# Editing a nanobody against three-finger toxin 3

The target is three-finger toxin 3 from Colubroidea.

Target sequence: MKTLLLILGVVAFVYLEPGYTTNCFTCTTWTLSCREFEKCPPDKGTCFKRWNSTGIAIRRRYTRGCAAACPNPVGNEKVFCCVTDNCNK

Starting nanobody, numbered sequentially along its chain: QVQLQESGGGLVQAGGSLRLSCVASGRTISDNRNVWFRQAPGKERKFVAAIRGGSTYYAESVKGRFTISRDNAKNTVHLQMNSLKPEDTAVYYCHSQDRKYNEDYWGKGTQVTVSS

Here is the predicted structure of the unmutated complex.
């Protein structure tokens, strides 16, 4: 009674499917490293990082997250967008 | 490196159907996460449907009415839209995310107008 081939087939299928969603960093930090990330909802396949580009602040505050599409910058903001896992560090 | 061109939009009465196509030139998009978005005037661009590999996802407002599909031989992604409603009126954009090269591409959009 050998069902091992069916089990291996199911496992291989599961490992091949996970590229469906994107992992993004989600921290809001000043200049510190970000280690928090989450699996984005399926409708949000873009990672972003945004900050204010005025050069006066001693520390820049970086806001990170998932988005459906790259957010438009507001005012003097800069926005970096990317589409691979954990790309918005 | 990839150019996307949407087609198949137009004017249709409520309850009707349209089939949108997004043809890619340059590299193949068969392994990409391929997405349809829509944007009504004065509103943010909203997710409609996505396909990657064998998996599809739909916005709740279109489930059961819209079907996303892919023709890898023609490097094309389709959106079959059935039971159209006036609130489906928008510019529809094709979007392709190449996770291998960390790149994404947008089409120029195609207008869909659903009259009551």
């Amino acid at each position: 009674m050998k069902t091992l081939l069916l089990i291996l087939g199911v496992v291989a299928f599961v490992y091949l499917e996970p590229g469906y969603t994107t992992n993004c960093f989600t921290c809001t930090t000043w200049t510190l490293s970000c280690r928090e990330f989450e699996k984005c909802p399926p409708d949000k396949g873009t990672c972003f990082k945004r900050w204010n580009s005025t050069g006066i602040a001693i520390r820049r505050r970086y806001t990170r997250g998932c988005a459906a599409a790259c957010p438009n910058p507001v005012g003097n903001e800069k926005v970096f967008c990317c589409v691979t896992d954990n790309c918005n560090k | 490196q990839v150019q996307l061109q949407e087609s198949g939009g137009g004017l249709v009465q409520a309850g009707g159907s349209l089939r949108l196509s997004c043809v890619a030139s340059g590299r193949t998009i068969s392994d990409n996460r391929n997405v349809w978005f829509r944007q009504a005037p004065g509103k943010e661009r909203k997710f409609v449907a996505a396909i990657r590999g064998g998996s599809t996802y739909y916005a709740e407002s279109v489930k059961g009415r819209f079907t996303i599909s892919r023709d890898n031989a023609k490097n094309t992604v389709h959106l079959q839209m059935n039971s159209l409603k006036p609130e489906d009126t928008a510019v529809y954009y094709c979007h392709s995310q190449d996770r291998k090269y960390n790149e994404d591409y947008w089409g120029k959009g195609t207008q869909v107008t659903v009259s009551s």

Every structure and binding outcome here is a computational prediction, and none comes from an assay.

Candidate 1. Problem: Is the variant with R33V in CDR1 and D104I in CDR3 an improvement or a regression in binding? Solution: A predicted regression, so the starting nanobody remains the working design. Binder Arg33 hydrogen-bonds to the backbone of target Pro42, and binder Asp104 rests against target Val83. Valine's side chain cannot supply that bond, a plausible cost, though the candidate cannot be placed reliably on the target.

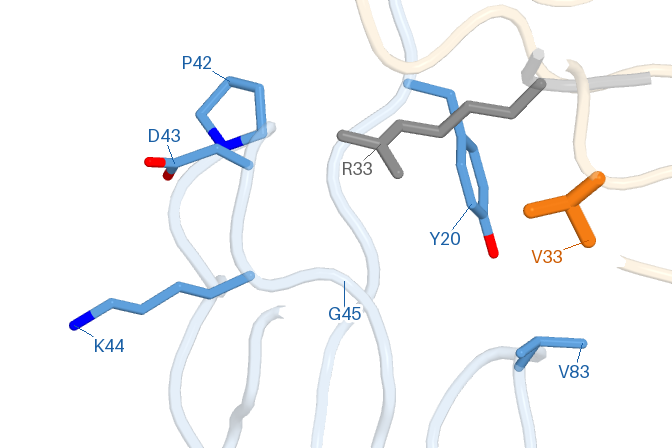
R33V near target Pro42, Asp43 and Gly45, with the old side chain gray, the new one orange and target residues blue. These views use one predicted model apiece and draw its polar contacts as dashes; some don't hold up in repeat predictions, and the text doesn't count them.

Candidate 2. Problem: Is the effect of R52Y in CDR2 and Q97I in CDR3 on affinity positive, negative or null? Solution: Negative, by prediction, and both are dropped. Binder Arg52 hydrogen-bonds to the backbone of target Gly19, while binder Gln97 bonds to target Thr46 and the Gly45 backbone. The new contacts are uncertain, but isoleucine has no polar tip, and tyrosine may not reach where flexible arginine does.

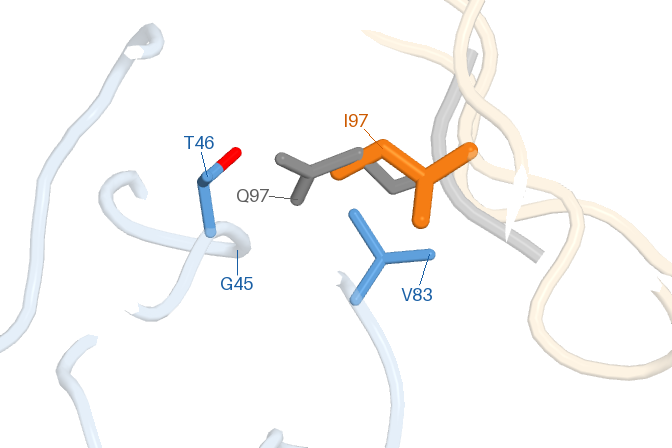
Q97I beside target Gly45, Thr46 and Val83.

Candidate 3. Problem: Which word fits binding after Y57L in CDR2 and D98G in CDR3, stronger or weaker? Solution: Weaker, as computed, so the working design stands. Binder Tyr57 lies against target Tyr20 and Pro42, whereas binder Asp98 only grazes target Val83. No dependable arrangement emerges. Losing a flat ring could matter, as could loosening CDR3 with glycine.

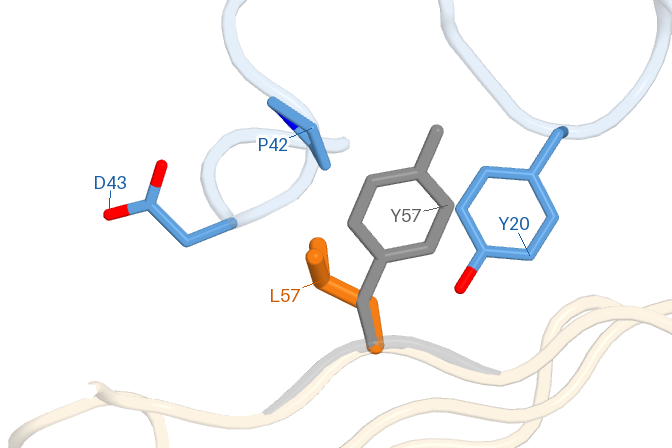
Y57L overlaid on the earlier pose, near target Tyr20, Pro42 and Asp43.

Candidate 4. Problem: Should we expect S55E in CDR2 and N102H in CDR3 to leave binding intact or change it? Solution: The prediction is a change for the worse, and neither is kept. Binder Ser55 touches target Tyr20. Binder Asn102 sits against target Cys82 and Thr84 and hydrogen-bonds to the target backbone at Val83 and Thr84. Bulkier histidine may fit poorly there, and glutamate may be unwelcome near target Glu17, but the candidate's placement is unresolved.

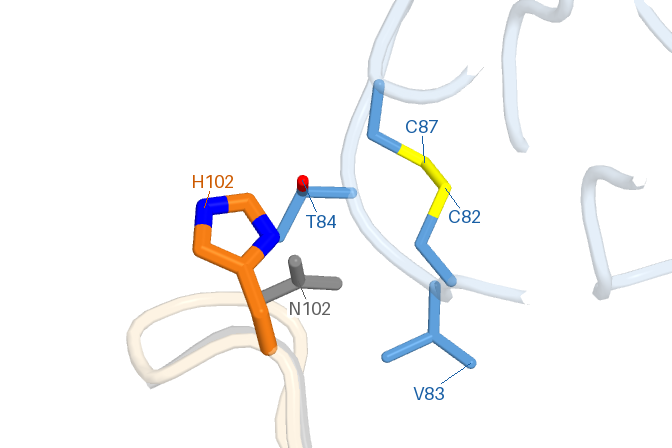
N102H overlaid on the earlier pose, near target Cys82, Val83 and Thr84.

Candidate 5. Problem: After G53F and S55I in CDR2, does the nanobody bind more or less avidly? Solution: More avidly, the modelling suggests, and this becomes the working design. Binder Gly53 has no consistent contact, but Phe53 leans on target Glu17. Binder Ile55 keeps serine's contact with target Tyr20 and also reaches target Phe13 and Glu17. Elsewhere, binder Arg99 settles against target Thr22. Burying more nonpolar surface probably helps, though either edit could be responsible.

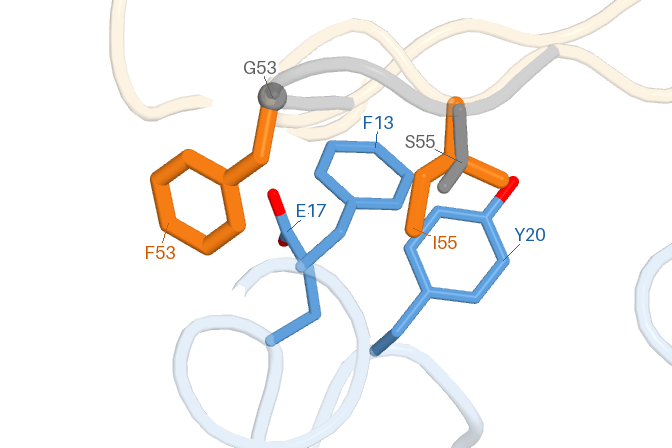
S55I and G53F with target Phe13, Glu17 and Tyr20.

Candidate 6. Problem: Would Y57F and D104M compromise the nanobody's hold? Solution: Unlikely; the predicted hold tightens, and both edits carry forward. Binder Phe57 retains tyrosine's contact with target Pro42 and adds target Asp43. Binder Met104 extends aspartate's contact with target Val83 to target Cys81. Trading a charge for a flexible nonpolar chain may suit this hydrophobic patch. The pair comes out ahead even though binder Gln97 loses its bond to the target Gly45 backbone.

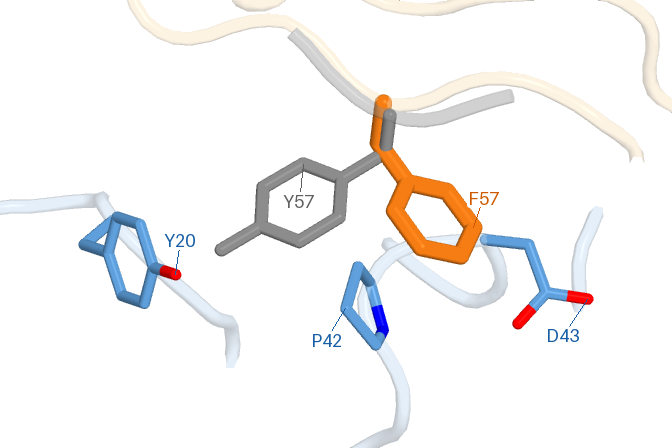
Y57F beside target Tyr20, Pro42 and Asp43.

Candidate 7. Problem: Are R33L and I55L together an improvement or a regression? Solution: A large regression in predicted binding, so both are discarded. In the working design, binder Arg33 bonds to the target Pro42 backbone and touches target Gly45, while binder Ile55 now rests on target Tyr20 alone. The candidate has no trustworthy pose. As in candidate 1, removing arginine's hydrogen bond is a suspect, although leucine's different branching at binder position 55 may contribute.

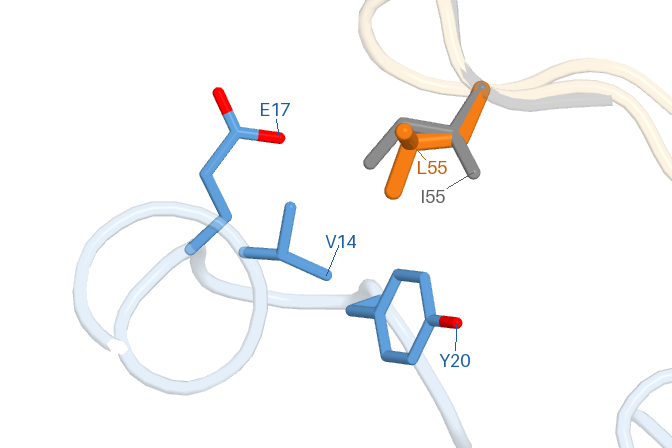
I55L overlaid on the earlier pose, near target Val14, Glu17 and Tyr20.

Candidate 8. Problem: Do I55N and Q97V have a positive, negative or null effect on affinity? Solution: Strongly negative in the prediction, and the working design stays. Binder Asn55 still meets target Tyr20 and gains a hydrogen bond to target Glu17. Binder Val97 still meets target Val83 but lacks glutamine's bond to target Thr46. A new bond need not repay a lost one, perhaps because polar groups must shed water to form it.

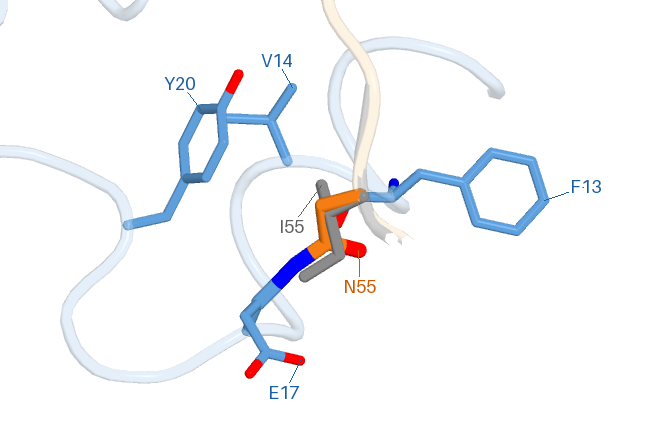
I55N near target Phe13, Glu17 and Tyr20, with the old binder overlaid on the new pose.

Candidate 9. Problem: With R52P in CDR2 and E103D in CDR3, is binding stronger or weaker? Solution: Computed binding is weaker, so neither edit survives. Binder Pro52 gives up arginine's bond to the target Gly19 backbone and merely brushes target Gly19 and Tyr20. Nearby, binder Phe53 gains target Pro18 and Gly19, and binder Phe57 trades target Asp43 for Tyr20. Binder residue 103 skims target Val83 either way, making the lost bond the likelier cause.

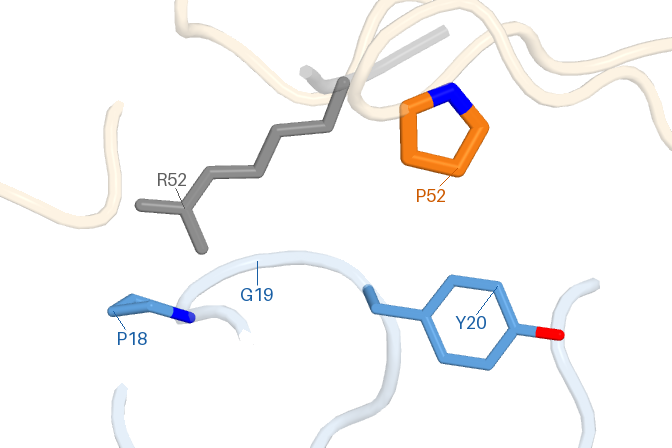
R52P beside target Pro18, Gly19 and Tyr20.

Candidate 10. Problem: Should R52T, together with R99D in CDR3, leave binding intact or change it? Solution: Expect a change much for the worse; the pair is set aside. Binder Arg99 hydrogen-bonds to the target backbone at Gly19, Thr21 and Val83 and forms a salt bridge with target Asp85. Aspartate cannot donate those bonds and could repel that acid, while binder Thr52 may be too short to reach target Gly19. No reliable structure is available to check either idea.

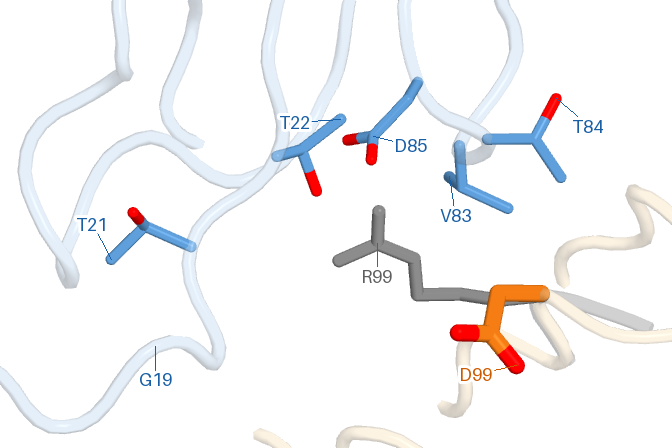
R99D among target Gly19, Thr21, Thr22, Val83 and Asp85.

Candidate 11. Problem: After R99K and Y101K in CDR3, is the target bound more or less avidly? Solution: More avidly, it seems from the prediction, and both join the working design. Binder Lys99 keeps the backbone bond to target Val83 and now bonds to target Thr22 and the Gly45 backbone, without arginine's salt bridge. Binder Met104 gains contact with target Cys82. Binder residue 101 has no lasting contact before or after. A slimmer positive group may suit this polar site, but an indirect effect of Y101K remains possible.

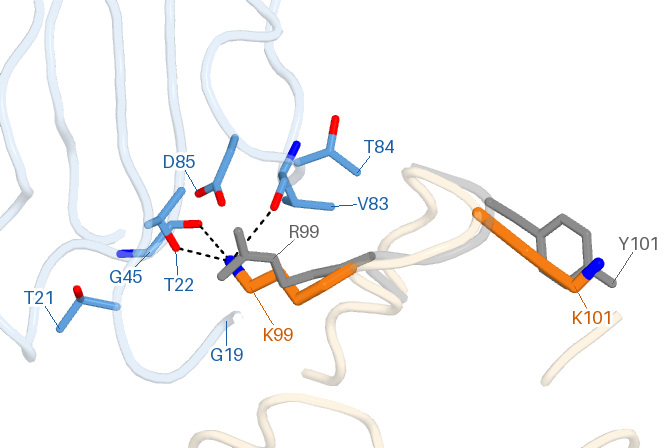
R99K and Y101K with target Thr22, Gly45, Val83 and Asp85.

Candidate 12. Problem: Would F57L and D98L compromise the hold on the target? Solution: Yes, severely, according to the modelling, so neither is adopted. Binder Leu57 touches target Pro42 and Asp43 just as phenylalanine does, and binder residue 98 still only grazes target Val83. Binder Lys99 even gains a backbone hydrogen bond with target Thr84. These contacts do not explain the drop.

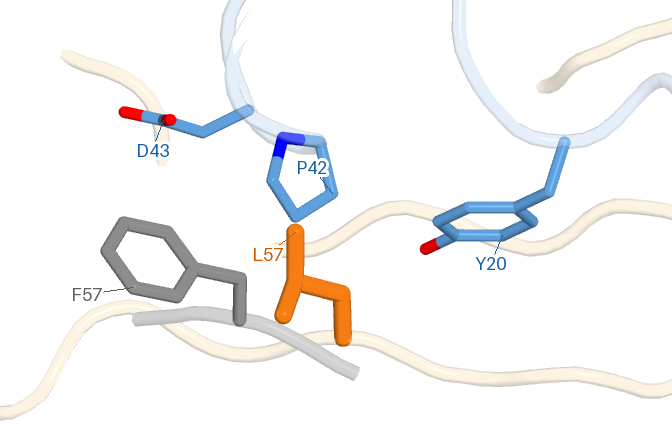
F57L beside target Tyr20, Pro42 and Asp43.

Candidate 13. Problem: Is the variant with F57V and D98E an improvement or a regression? Solution: A regression in computed binding, leaving the working design unchanged. Binder Val57 keeps target Pro42 and Asp43 and adds target Tyr20, while binder Glu98 stays marginal. Binder Arg52 shifts its packing from target Gly19 to Tyr20, binder Met104 loses target Cys82, and binder Lys99 gains a backbone bond with target Thr84. Valine may cover this surface less snugly than a ring, or binder Asp98 may help shape CDR3.

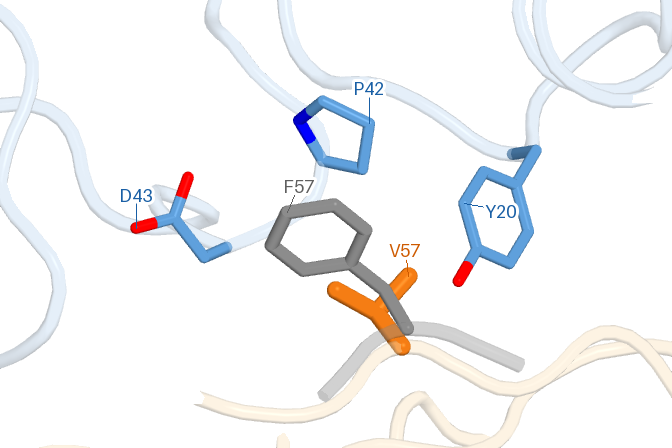
F57V beside target Tyr20, Pro42 and Asp43.

Candidate 14. Problem: Is the effect of I55G and N102S on affinity positive, negative or null? Solution: Negative, as modelled, and both are dropped. Binder Gly55 scarcely reaches target Tyr20. Binder Ser102 preserves the bond to the target Val83 backbone but loses asparagine's contact with target Cys82 and Thr84. Both edits shrink side chains, probably leaving the interface less well filled.

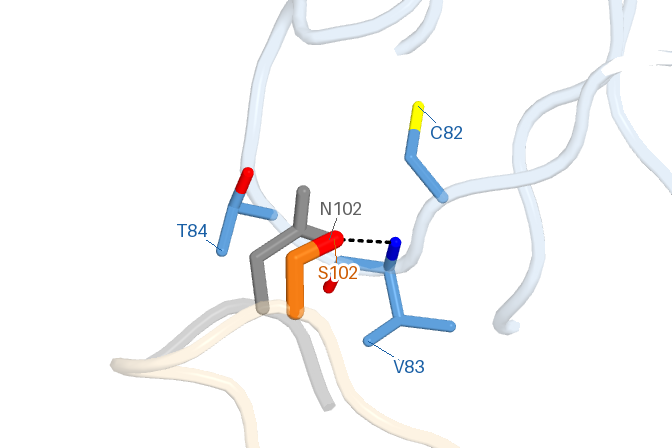
N102S beside target Cys82, Val83 and Thr84.

Candidate 15. Problem: Pick the word for binding after F57I and Q97L: stronger or weaker? Solution: Weaker, by prediction, so the working design stands. Binder Ile57 adds target Tyr20 to phenylalanine's contacts. Binder Leu97 lies against target Gly45 and Val83 but forfeits the bond to target Thr46. Touching more residues apparently fails to offset losing the ring, the bond or both.

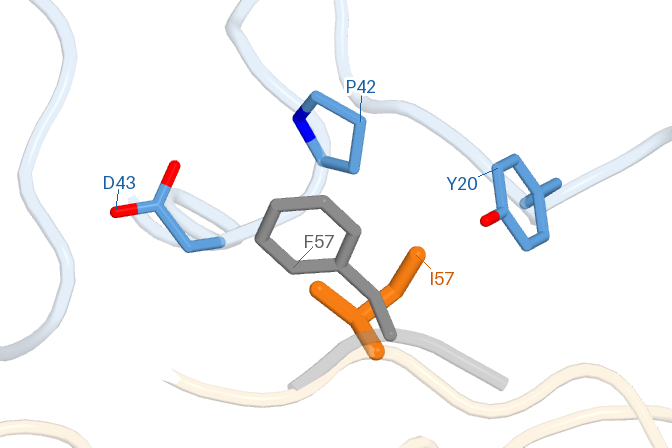
F57I beside target Tyr20, Pro42 and Asp43.

Candidate 16. Problem: Should we expect K100Y and E103P in CDR3 to leave binding intact or change it? Solution: Predicted binding changes greatly for the worse, and neither is kept. Binder Lys100 has no persistent target contact and binder Glu103 only skims target Val83, so direct contacts explain little. The candidate's position is uncertain, but proline might distort the backbone between binder Asn102 and Met104, which both engage the target.

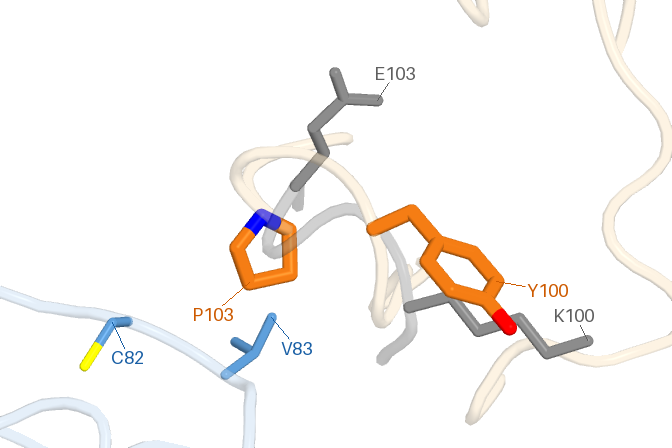
E103P and K100Y overlaid on the earlier pose, near target Cys82 and Val83.

The best design is candidate 11, carrying G53F, S55I, Y57F, R99K, Y101K and D104M. It is predicted to bind far better than the starting nanobody, with moderate confidence in its interface.

Final sequence: QVQLQESGGGLVQAGGSLRLSCVASGRTISDNRNVWFRQAPGKERKFVAAIRFGITFYAESVKGRFTISRDNAKNTVHLQMNSLKPEDTAVYYCHSQDKKKNEMYWGKGTQVTVSS

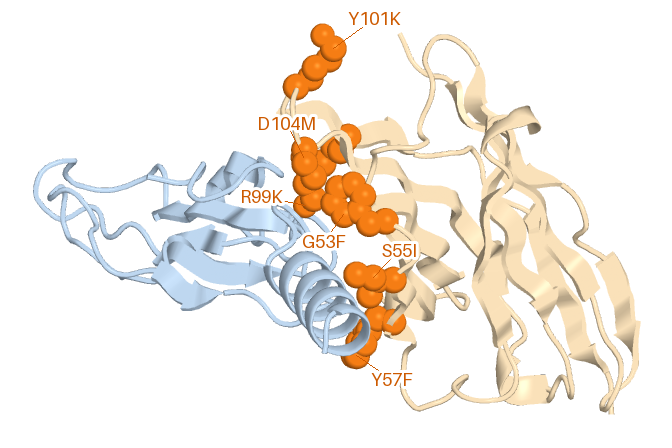
The final complex, with the target pale blue, the binder pale orange and side chains that differ from the start as orange spheres.

The predictions favor nonpolar bulk at four binder positions: Phe53 against target Glu17 and Gly19, Ile55 against target Tyr20, Phe57 against target Pro42 and Asp43, and Met104 along target Cys81 to Val83. The binder's unedited framework adds Phe37, Phe47 and Trp106, which between them meet target Asp43, Ala68 and Ala69.

They also favor hydrogen-bond donors for the target's exposed backbone and threonines. Binder Arg33, Arg52 and Asn102 reach the target backbone at Pro42, Gly19 and Val83 respectively. Binder Gln97 bonds to target Thr46, and binder Lys99 links target Thr22, Gly45 and Val83.

Because the edits come in pairs, each single-position lesson is an inference. With that caution, the predictions argue against nonpolar residues at binder positions 33 and 97, replacing Arg52, Ile55, Asp98 or Asn102, an aliphatic chain at 57, an acid at 99 and proline at 103.